# Reading the interface of a minibinder for the SurA PpiC domain

Our target was the PpiC domain of the chaperone SurA from Pseudoalteromonas translucida.

Target sequence: TTETRSRHILIKPSIILSEEKARSMLAGFVKDLRADKADFAKLAKEYSEDPGSALKGGEYDWADPTSYVPAFRDTLLSLKQNEISEPFRSQFGWHIVQLLD

Starting minibinder: SENERKLAALIKIIEKKAREAGVSEIDVADMARSVLAGYNEGVKKGFSAEDVVELIKEYADVIANGDLSASEIITVVAGLIKQILAVIYVKKNQ

This is the structural model for those sequences.
């Protein structure tokens, strides 16, 4: 069993934030992050709706990824070290995730 | 206005439930101030006042109908504020 360390940002659609707007917001974050024009931890602290990780800059410490919901796990395991995913949907909303280790 | 009256009632519900659950008066005041500031900023940025009130109502209903601890109420309100920040972000970046 291989443990991973990752960080993510969750944006939940709502009556005032459509699915496409939530996805687009995260796509904009990815663009800025890949261009080194943004700080992942700051974006997570400010915008992420995952209370378990937002204050930690979005970080999930070393854990077995099989404990994550399928969309998150599968996306995370497809990444190279330090790679940031495209936006993806889970039952909780839209995410981006970065594999740290 | 009708939306501002609804907002005031929703904030009172949040405050009442937070106090009942043992949230400190400093944190209760911060919650109320943050919800009001979020509403005002959302409307200022051109979102429908009705939609912002309805969002706030969804979160207030979770607080009112759940048997939530102080920490759970703080978490629910923090989530509401982040949702408002997300919609403001999207509007700024259209």
């Amino acid at each position: 069993t291989t443990e991973t360390r990752s960080r993510h940002i969750l944006i939940k659609p709502s009556i005032i934030l459509s699915e496409e707007k939530a996805r687009s917001m995260l796509a904009g974050f990815v663009k800025d992050l890949r261009a080194d024009k943004a700080d992942f931890a700051k974006l997570a602290k400010e915008y992420s709706e995952d209370p378990g990780s937002a204050l930690k800059g979005g970080e999930y410490d070393w854990a077995d990824p099989t404990s994550y919901v399928p969309a998150f796990r599968d996306t995370l395991l497809s990444l190279k070290q330090n790679e940031i995913s495209e936006p993806f949907r889970s039952q909780f909303g839209w995410h981006i995730v970065q594999l740290l280790d | 206005s009708e939306n501002e009256r609804k907002l005031a009632a929703l904030i009172k519900i949040i405050e009442k439930k937070a106090r009942e659950a043992g949230v400190s008066e400093i944190d209760v005041a911060d919650m109320a101030r943050s919800v009001l500031a979020g509403y005002n900023e959302g409307v200022k940025k051109g979102f429908s006042a009705e939609d912002v009130v309805e969002l706030i109502k969804e979160y207030a209903d979770v607080i009112a109908n759940g048997d939530l601890s102080a920490s759970e109420i703080i978490t629910v309100v923090a989530g509401l504020i982040k949702q408002i920040l997300a919609v403001i972000y999207v509007k700024k970046n259209q």

Every structure and binding effect described here was computed, and none was measured.

## Trial 1: K82->G and V90->I

In the prediction, the K82->G and V90->I variant looked like a far worse binder than the reference, our best design so far and at this point the starting one. Both positions sat in binder helix 4. K82 had hydrogen-bonded to the backbone of target K45 and S48, while V90 had rested against target K21 and M25. The variant had no reliable bound structure. Glycine offers no side-chain bonds and tends to loosen helices, making it a plausible culprit, but the mutations were not separated.

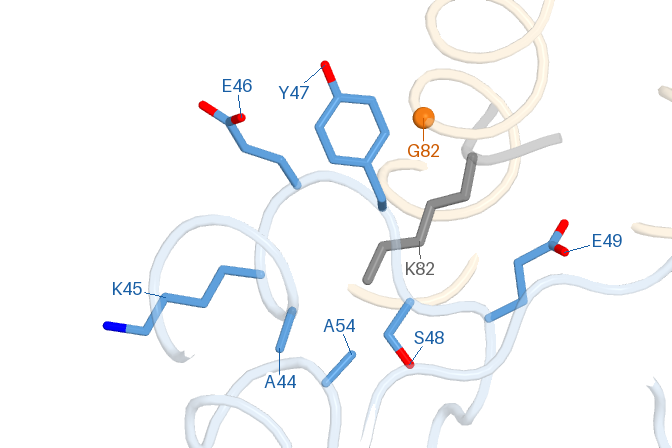
Binder K82->G, with the old side chain gray, the new residue orange, and target residues including K45, S48 and E49 blue. Each close-up shows one of several predicted models, with close polar atoms joined by dashes; some don't hold up in repeat predictions, and the text doesn't count them.

## Trial 2: Q83->K

Next came Q83->K, a large predicted regression from the reference. From helix 4, the glutamine had hydrogen-bonded to target S14 and the backbone of K12, and touched E49. With lysine, the binder could not be placed with confidence. An amide both donates and accepts hydrogen bonds, so the longer, donor-only lysine probably could not meet the same partners.

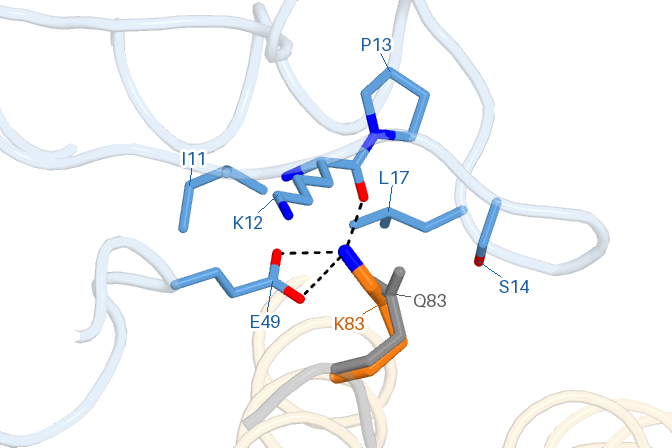
Binder Q83->K among target K12, S14 and E49.

## Trial 3: Q83->N, A86->Y and Q94->D

When Q83->N, A86->Y and Q94->D were applied, binding was expected to weaken sharply, and no convincing complex emerged. Asparagine may have been too short for the bonds of binder Q83, and tyrosine may have been too large where A86 had met target M25. The binder's terminal Q94 had only grazed target K21. We could not assign the loss to any one mutation.

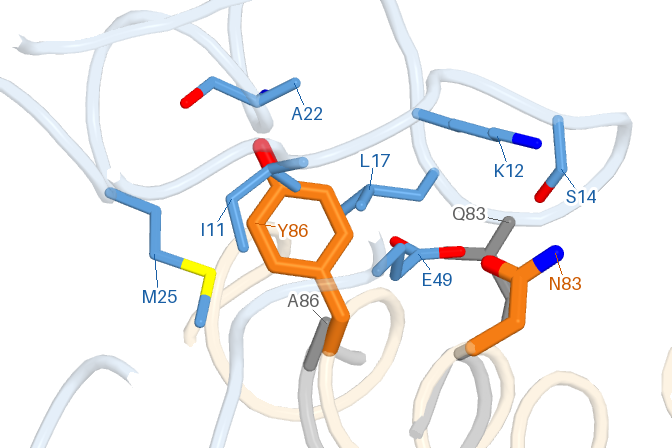
Binder A86->Y and Q83->N, laid onto the reference's pose near target K12, S14, M25 and E49.

## Trial 4: K82->Q

The takeaway for K82->Q was that predicted binding deteriorated badly. The lysine had bonded to the backbone of target K45 and S48 and lain against E49, whereas the variant found no dependable position. Backbone oxygens and a nearby glutamate suit a long, positive side chain, so a shorter, neutral one was apparently a poor substitute.

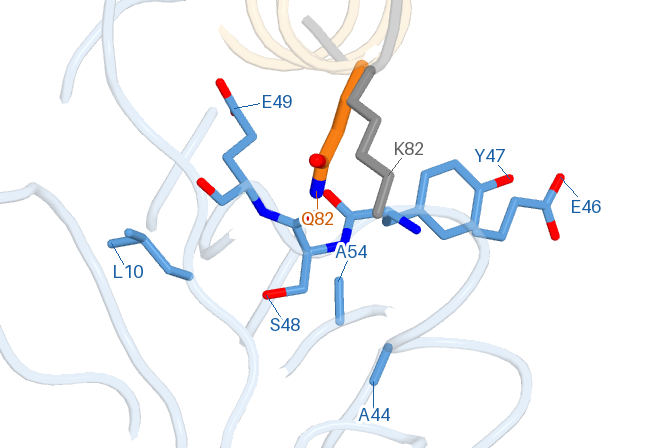
Binder K82->Q, superimposed on the reference's pose beside target E46, S48 and E49.

## Trial 5: L85->K and Y89->L

The L85->K and Y89->L variant looked, by computation, like a much worse binder than the reference. In helix 4, L85 had leaned on target Y47, and Y89 had spanned target M25, F29 and Y47. The new binding geometry was uncertain. Either the added charge or the loss of a broad ring against that largely hydrophobic patch could have been responsible.

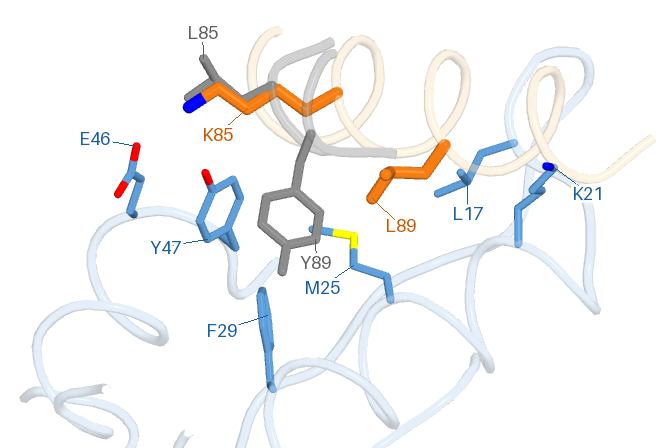
Binder Y89->L and L85->K, laid onto the reference's pose by target M25, F29, E46 and Y47.

## Trial 6: L85->K

L85->K alone registered as a predicted improvement and became the reference. Lysine kept the leucine's contact with target Y47, presumably through its hydrocarbon stem, and its charge may have suited nearby target E46. Binder Y59 gained a hydrogen bond to target E49, and binder K82 settled against target E46 and Y47, though binder E54 eased away from target I15. Looking back, that pointed to Y89->L as the trouble in the previous trial.

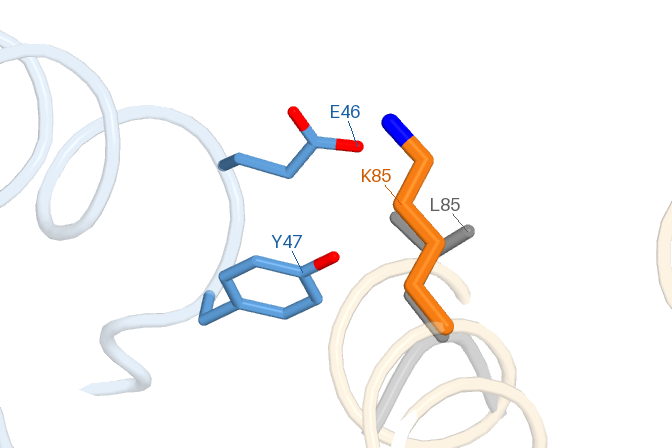
Binder L85->K beside target E46 and Y47.

## Trial 7: V87->T

With V87->T applied, the hold on the target was predicted to weaken. Both side chains touched target I16 and L17 from helix 4. Threonine has nearly valine's shape but trades a methyl for a hydroxyl, which probably sat poorly against those oily neighbours. Binder K85 gained a salt bridge to target E46, while binder K82 lost its contacts with target E46 and Y47.

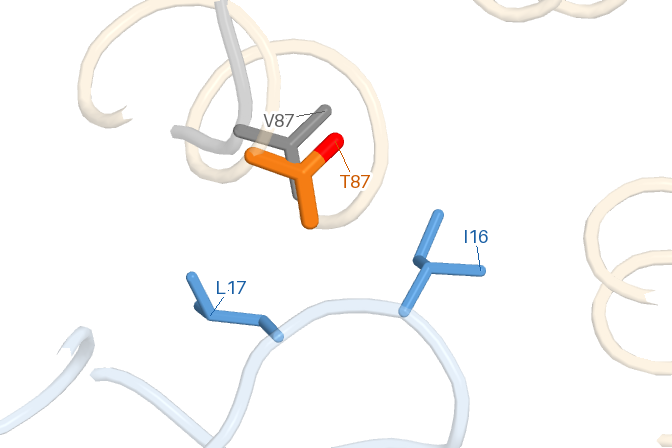
Binder V87->T next to target I16 and L17.

## Trial 8: E54->V, A86->F and Y89->K

For E54->V, A86->F and Y89->K, the message was that modelled binding deteriorated severely. Binder E54, in helix 3, had only brushed target I15, but binder A86 and Y89 had both covered target M25. With no trustworthy complex to inspect, we could only suspect crowding by phenylalanine, a charge where the tyrosine ring had been, or both.

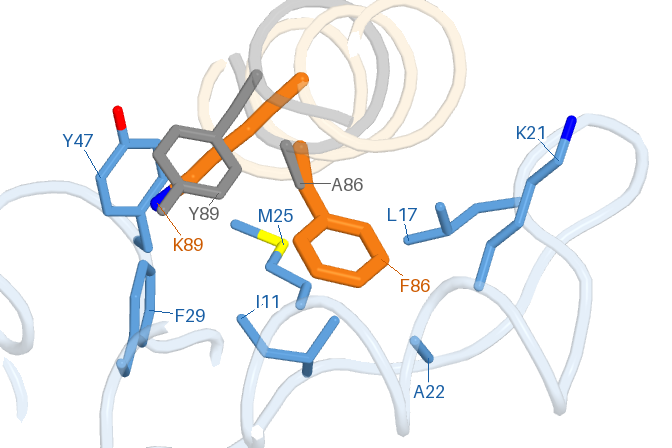
Binder Y89->K and A86->F, superimposed on the reference's pose near target M25, F29 and Y47.

## Trial 9: D51->E, Y59->Q and V90->L

The D51->E, Y59->Q and V90->L variant looked like a worse binder than the reference in the prediction. In binder helix 3, position 51 went from resting on target I16 to skimming I15 and I16, and position 59 lost its hydrogen bond to target E49. Leucine at binder position 90 kept target K21 and M25 but lost L17. These small losses may have added up, despite a new salt bridge from binder K85 to target E46.

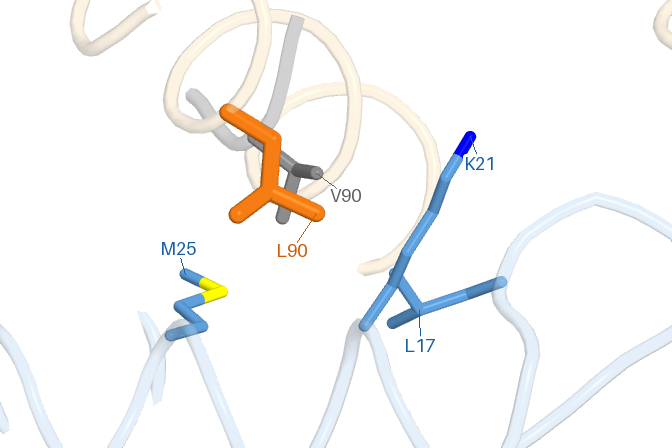
Binder V90->L with target L17, K21 and M25.

## Trial 10: D51->I

D51->I came in with essentially no predicted change, so the reference stayed. Aspartate and isoleucine both lay against target I16 from helix 3. You might have expected a hydrophobic partner to help there, and the contacts did not explain why it made so little difference.

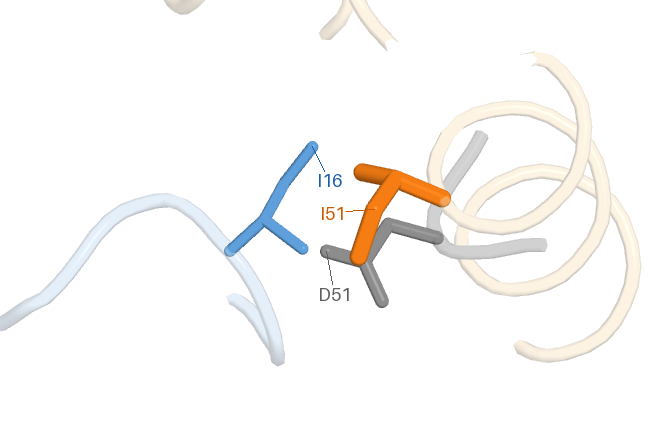
Binder D51->I beside target I16.

## Trial 11: Y89->F

When Y89->F was applied, binding was expected to weaken greatly. The tyrosine had covered target M25, F29 and Y47, yet removing just its hydroxyl left no credible bound arrangement. No hydrogen bond had been seen for that group, so the contacts left the size of the loss unexplained. An aromatic ring alone was apparently not enough.

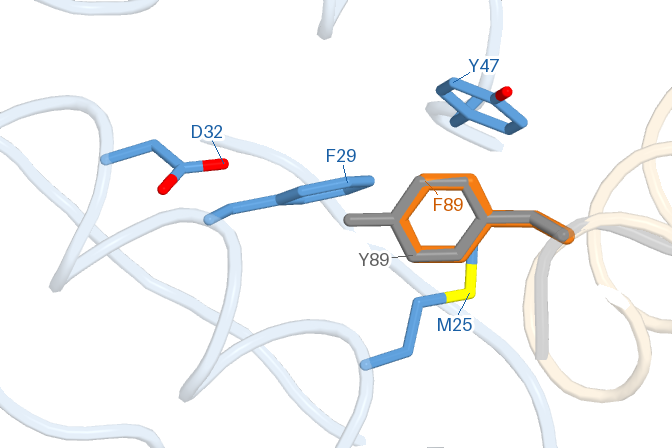
Binder Y89->F among target M25, F29, D32 and Y47.

## Trial 12: V90->R

The takeaway for V90->R was a steep fall in computed binding. Valine had nestled among target L17, K21 and M25, and the arginine variant could not be reliably positioned. A long, positive side chain probably fitted this mostly nonpolar spot badly, and target K21 may have repelled it.

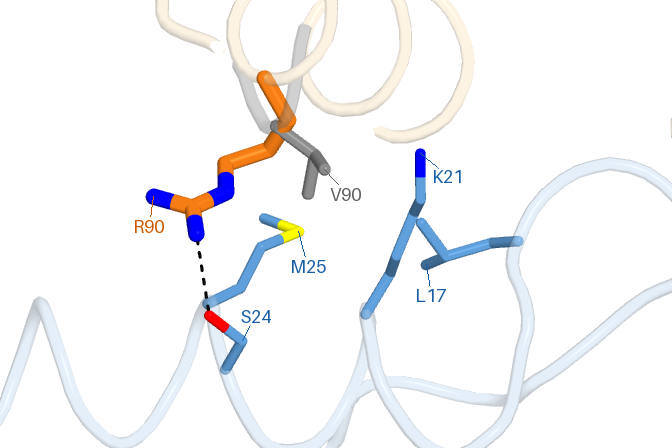
Binder V90->R near target L17, K21, S24 and M25.

## Trial 13: Q83->E

As modelled, the Q83->E variant looked like a far worse binder than the reference. Glutamine had bonded to target S14 and the K12 backbone and touched L17, while glutamate gave no well-defined complex. The shapes are similar, but a carboxylate cannot donate a hydrogen bond, and its charge was probably unwelcome near target E49.

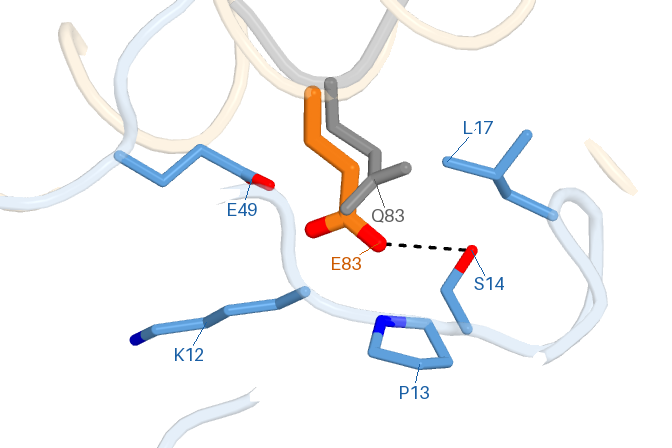
Binder Q83->E with target K12, S14, L17 and E49.

## Trial 14: V87->A

Next was V87->A, a large predicted improvement that became the reference. Alanine kept target I16 and let go of L17. Binder F47, in a loop, now reached target I16, and binder E54 regained target I15. Meanwhile, binder D51, Y59 and K82 lost their links to target I16, E49 and E46, respectively. Perhaps the smaller side chain let this particular binder settle differently around the target loop, though the contacts hardly explained so large a gain.

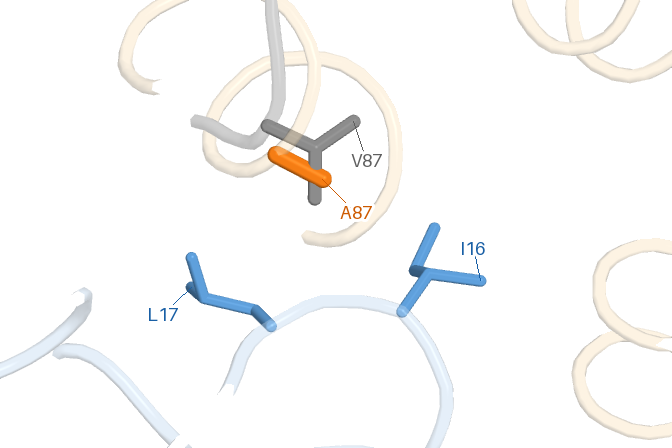
Binder V87->A beside target I16 and L17.

## Trial 15: Q83->L

With Q83->L in place, binding was predicted to weaken drastically. Leucine still touched target S14 and E49, but the glutamine's hydrogen bonds to both, and to the target K12 backbone, were gone. Here the site stayed occupied while its polar bonds vanished, our clearest suggestion that those bonds were what mattered.

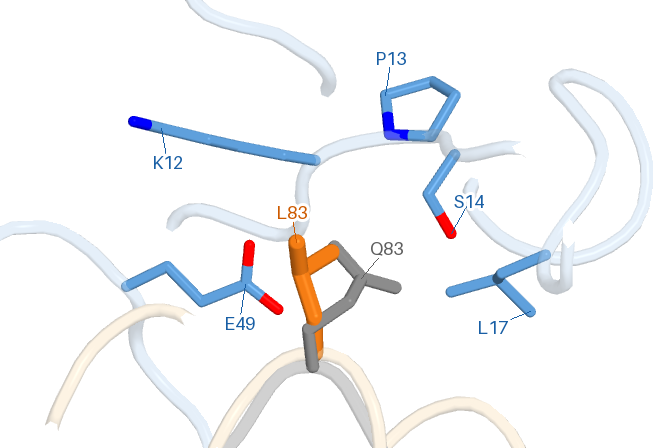
Binder Q83->L among target K12, S14 and E49.

## Trial 16: E54->L

For E54->L, the upshot was that predicted binding held roughly steady, and the reference was kept. Both side chains met target I15 from helix 3. Glutamate's carbon stem may already have supplied what this contact needed.

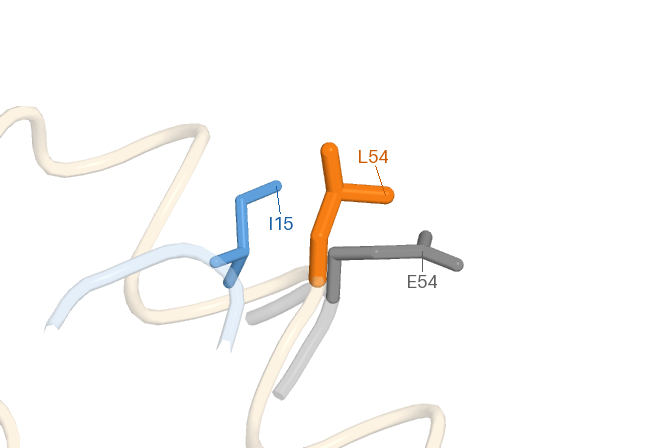
Binder E54->L next to target I15.

## Trial 17: F47->I, E54->L and A87->V

The F47->I, E54->L and A87->V variant looked like a better binder in the prediction, and it became the reference. Binder positions 47 and 54 loosened to glancing contacts with target I16 and I15, respectively, while the restored valine touched target L17 as well as I16. Binder D51 returned to target I16, and binder E58 met target S14 and hydrogen-bonded to the I15 backbone.

Remember that valine had earlier fared much worse than alanine, and that E54->L alone had been neutral. The preferred size at position 87 may therefore have depended on its neighbours, but no single mutation could take the credit.

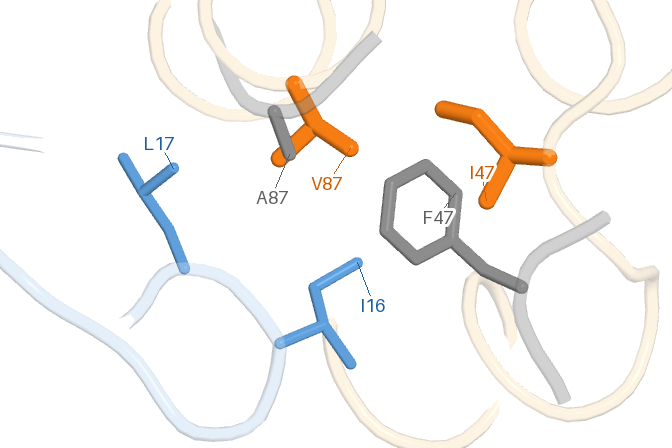
Binder A87->V and F47->I around target I16 and L17.

## Trial 18: T75->E and A86->I

T75->E with A86->I registered as a computed improvement on the reference, and both were kept. Binder position 75, in helix 4, touched target P51 before and after. Where alanine 86 had reached only target M25, isoleucine also reached I11, Y47 and E49. Binder K85 gained a salt bridge to target E46 and binder L55 met target I15, although a few contacts faded, including that of binder Q83 with target L17. Fuller packing at 86 was an attractive explanation, but neither mutation was tried alone.

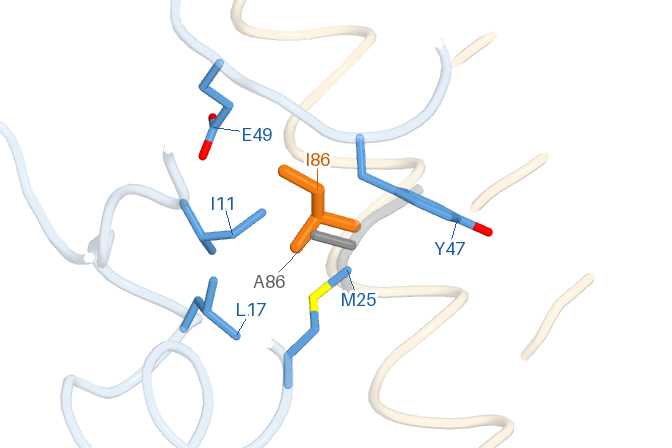
Binder A86->I among target I11, M25, Y47 and E49.

## What the predictions favored

The best design came from trial 18 and was predicted to bind far better than the start. It carried F47->I, E54->L, T75->E, L85->K and A86->I.

Final minibinder: SENERKLAALIKIIEKKAREAGVSEIDVADMARSVLAGYNEGVKKGISAEDVVLLIKEYADVIANGDLSASEIIEVVAGLIKQIKIVIYVKKNQ

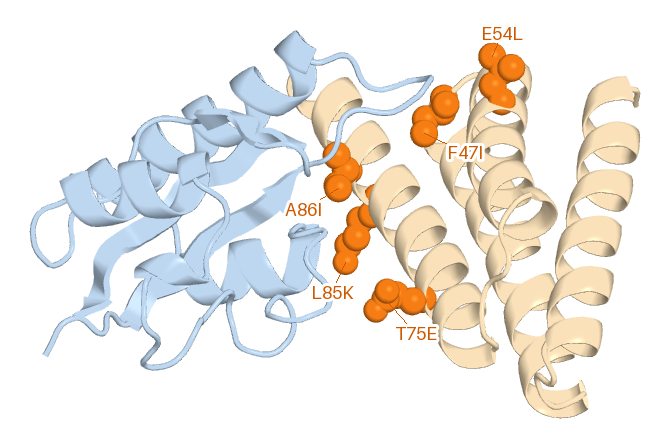
The whole final complex, with the target pale blue, the binder pale orange and side chains that differ from the start as orange spheres.

So what did this target want? Binder helix 4 carried most of the interface, and the predictions favored keeping three of its residues in particular. K82 offered a long, positive side chain to the backbone of target K45 and S48. Q83 offered a neutral amide to target K12, S14 and E49. Y89 laid its ring across target M25, F29 and Y47. Even the modest swaps K82->Q, Q83->E and Y89->F were very costly.

Around those, the predictions favored lysine at binder position 85, near target E46, and compact nonpolar side chains elsewhere: isoleucine at 86, as tested alongside E75, alanine or valine at 87 depending on context, and valine at 90. Binder positions 51 and 54, beside target I16 and I15, accepted either acidic or hydrophobic residues. The things to avoid were a hydroxyl at 87, arginine at 90 and, less certainly because they were only tried in combination, large aromatic rings at 86.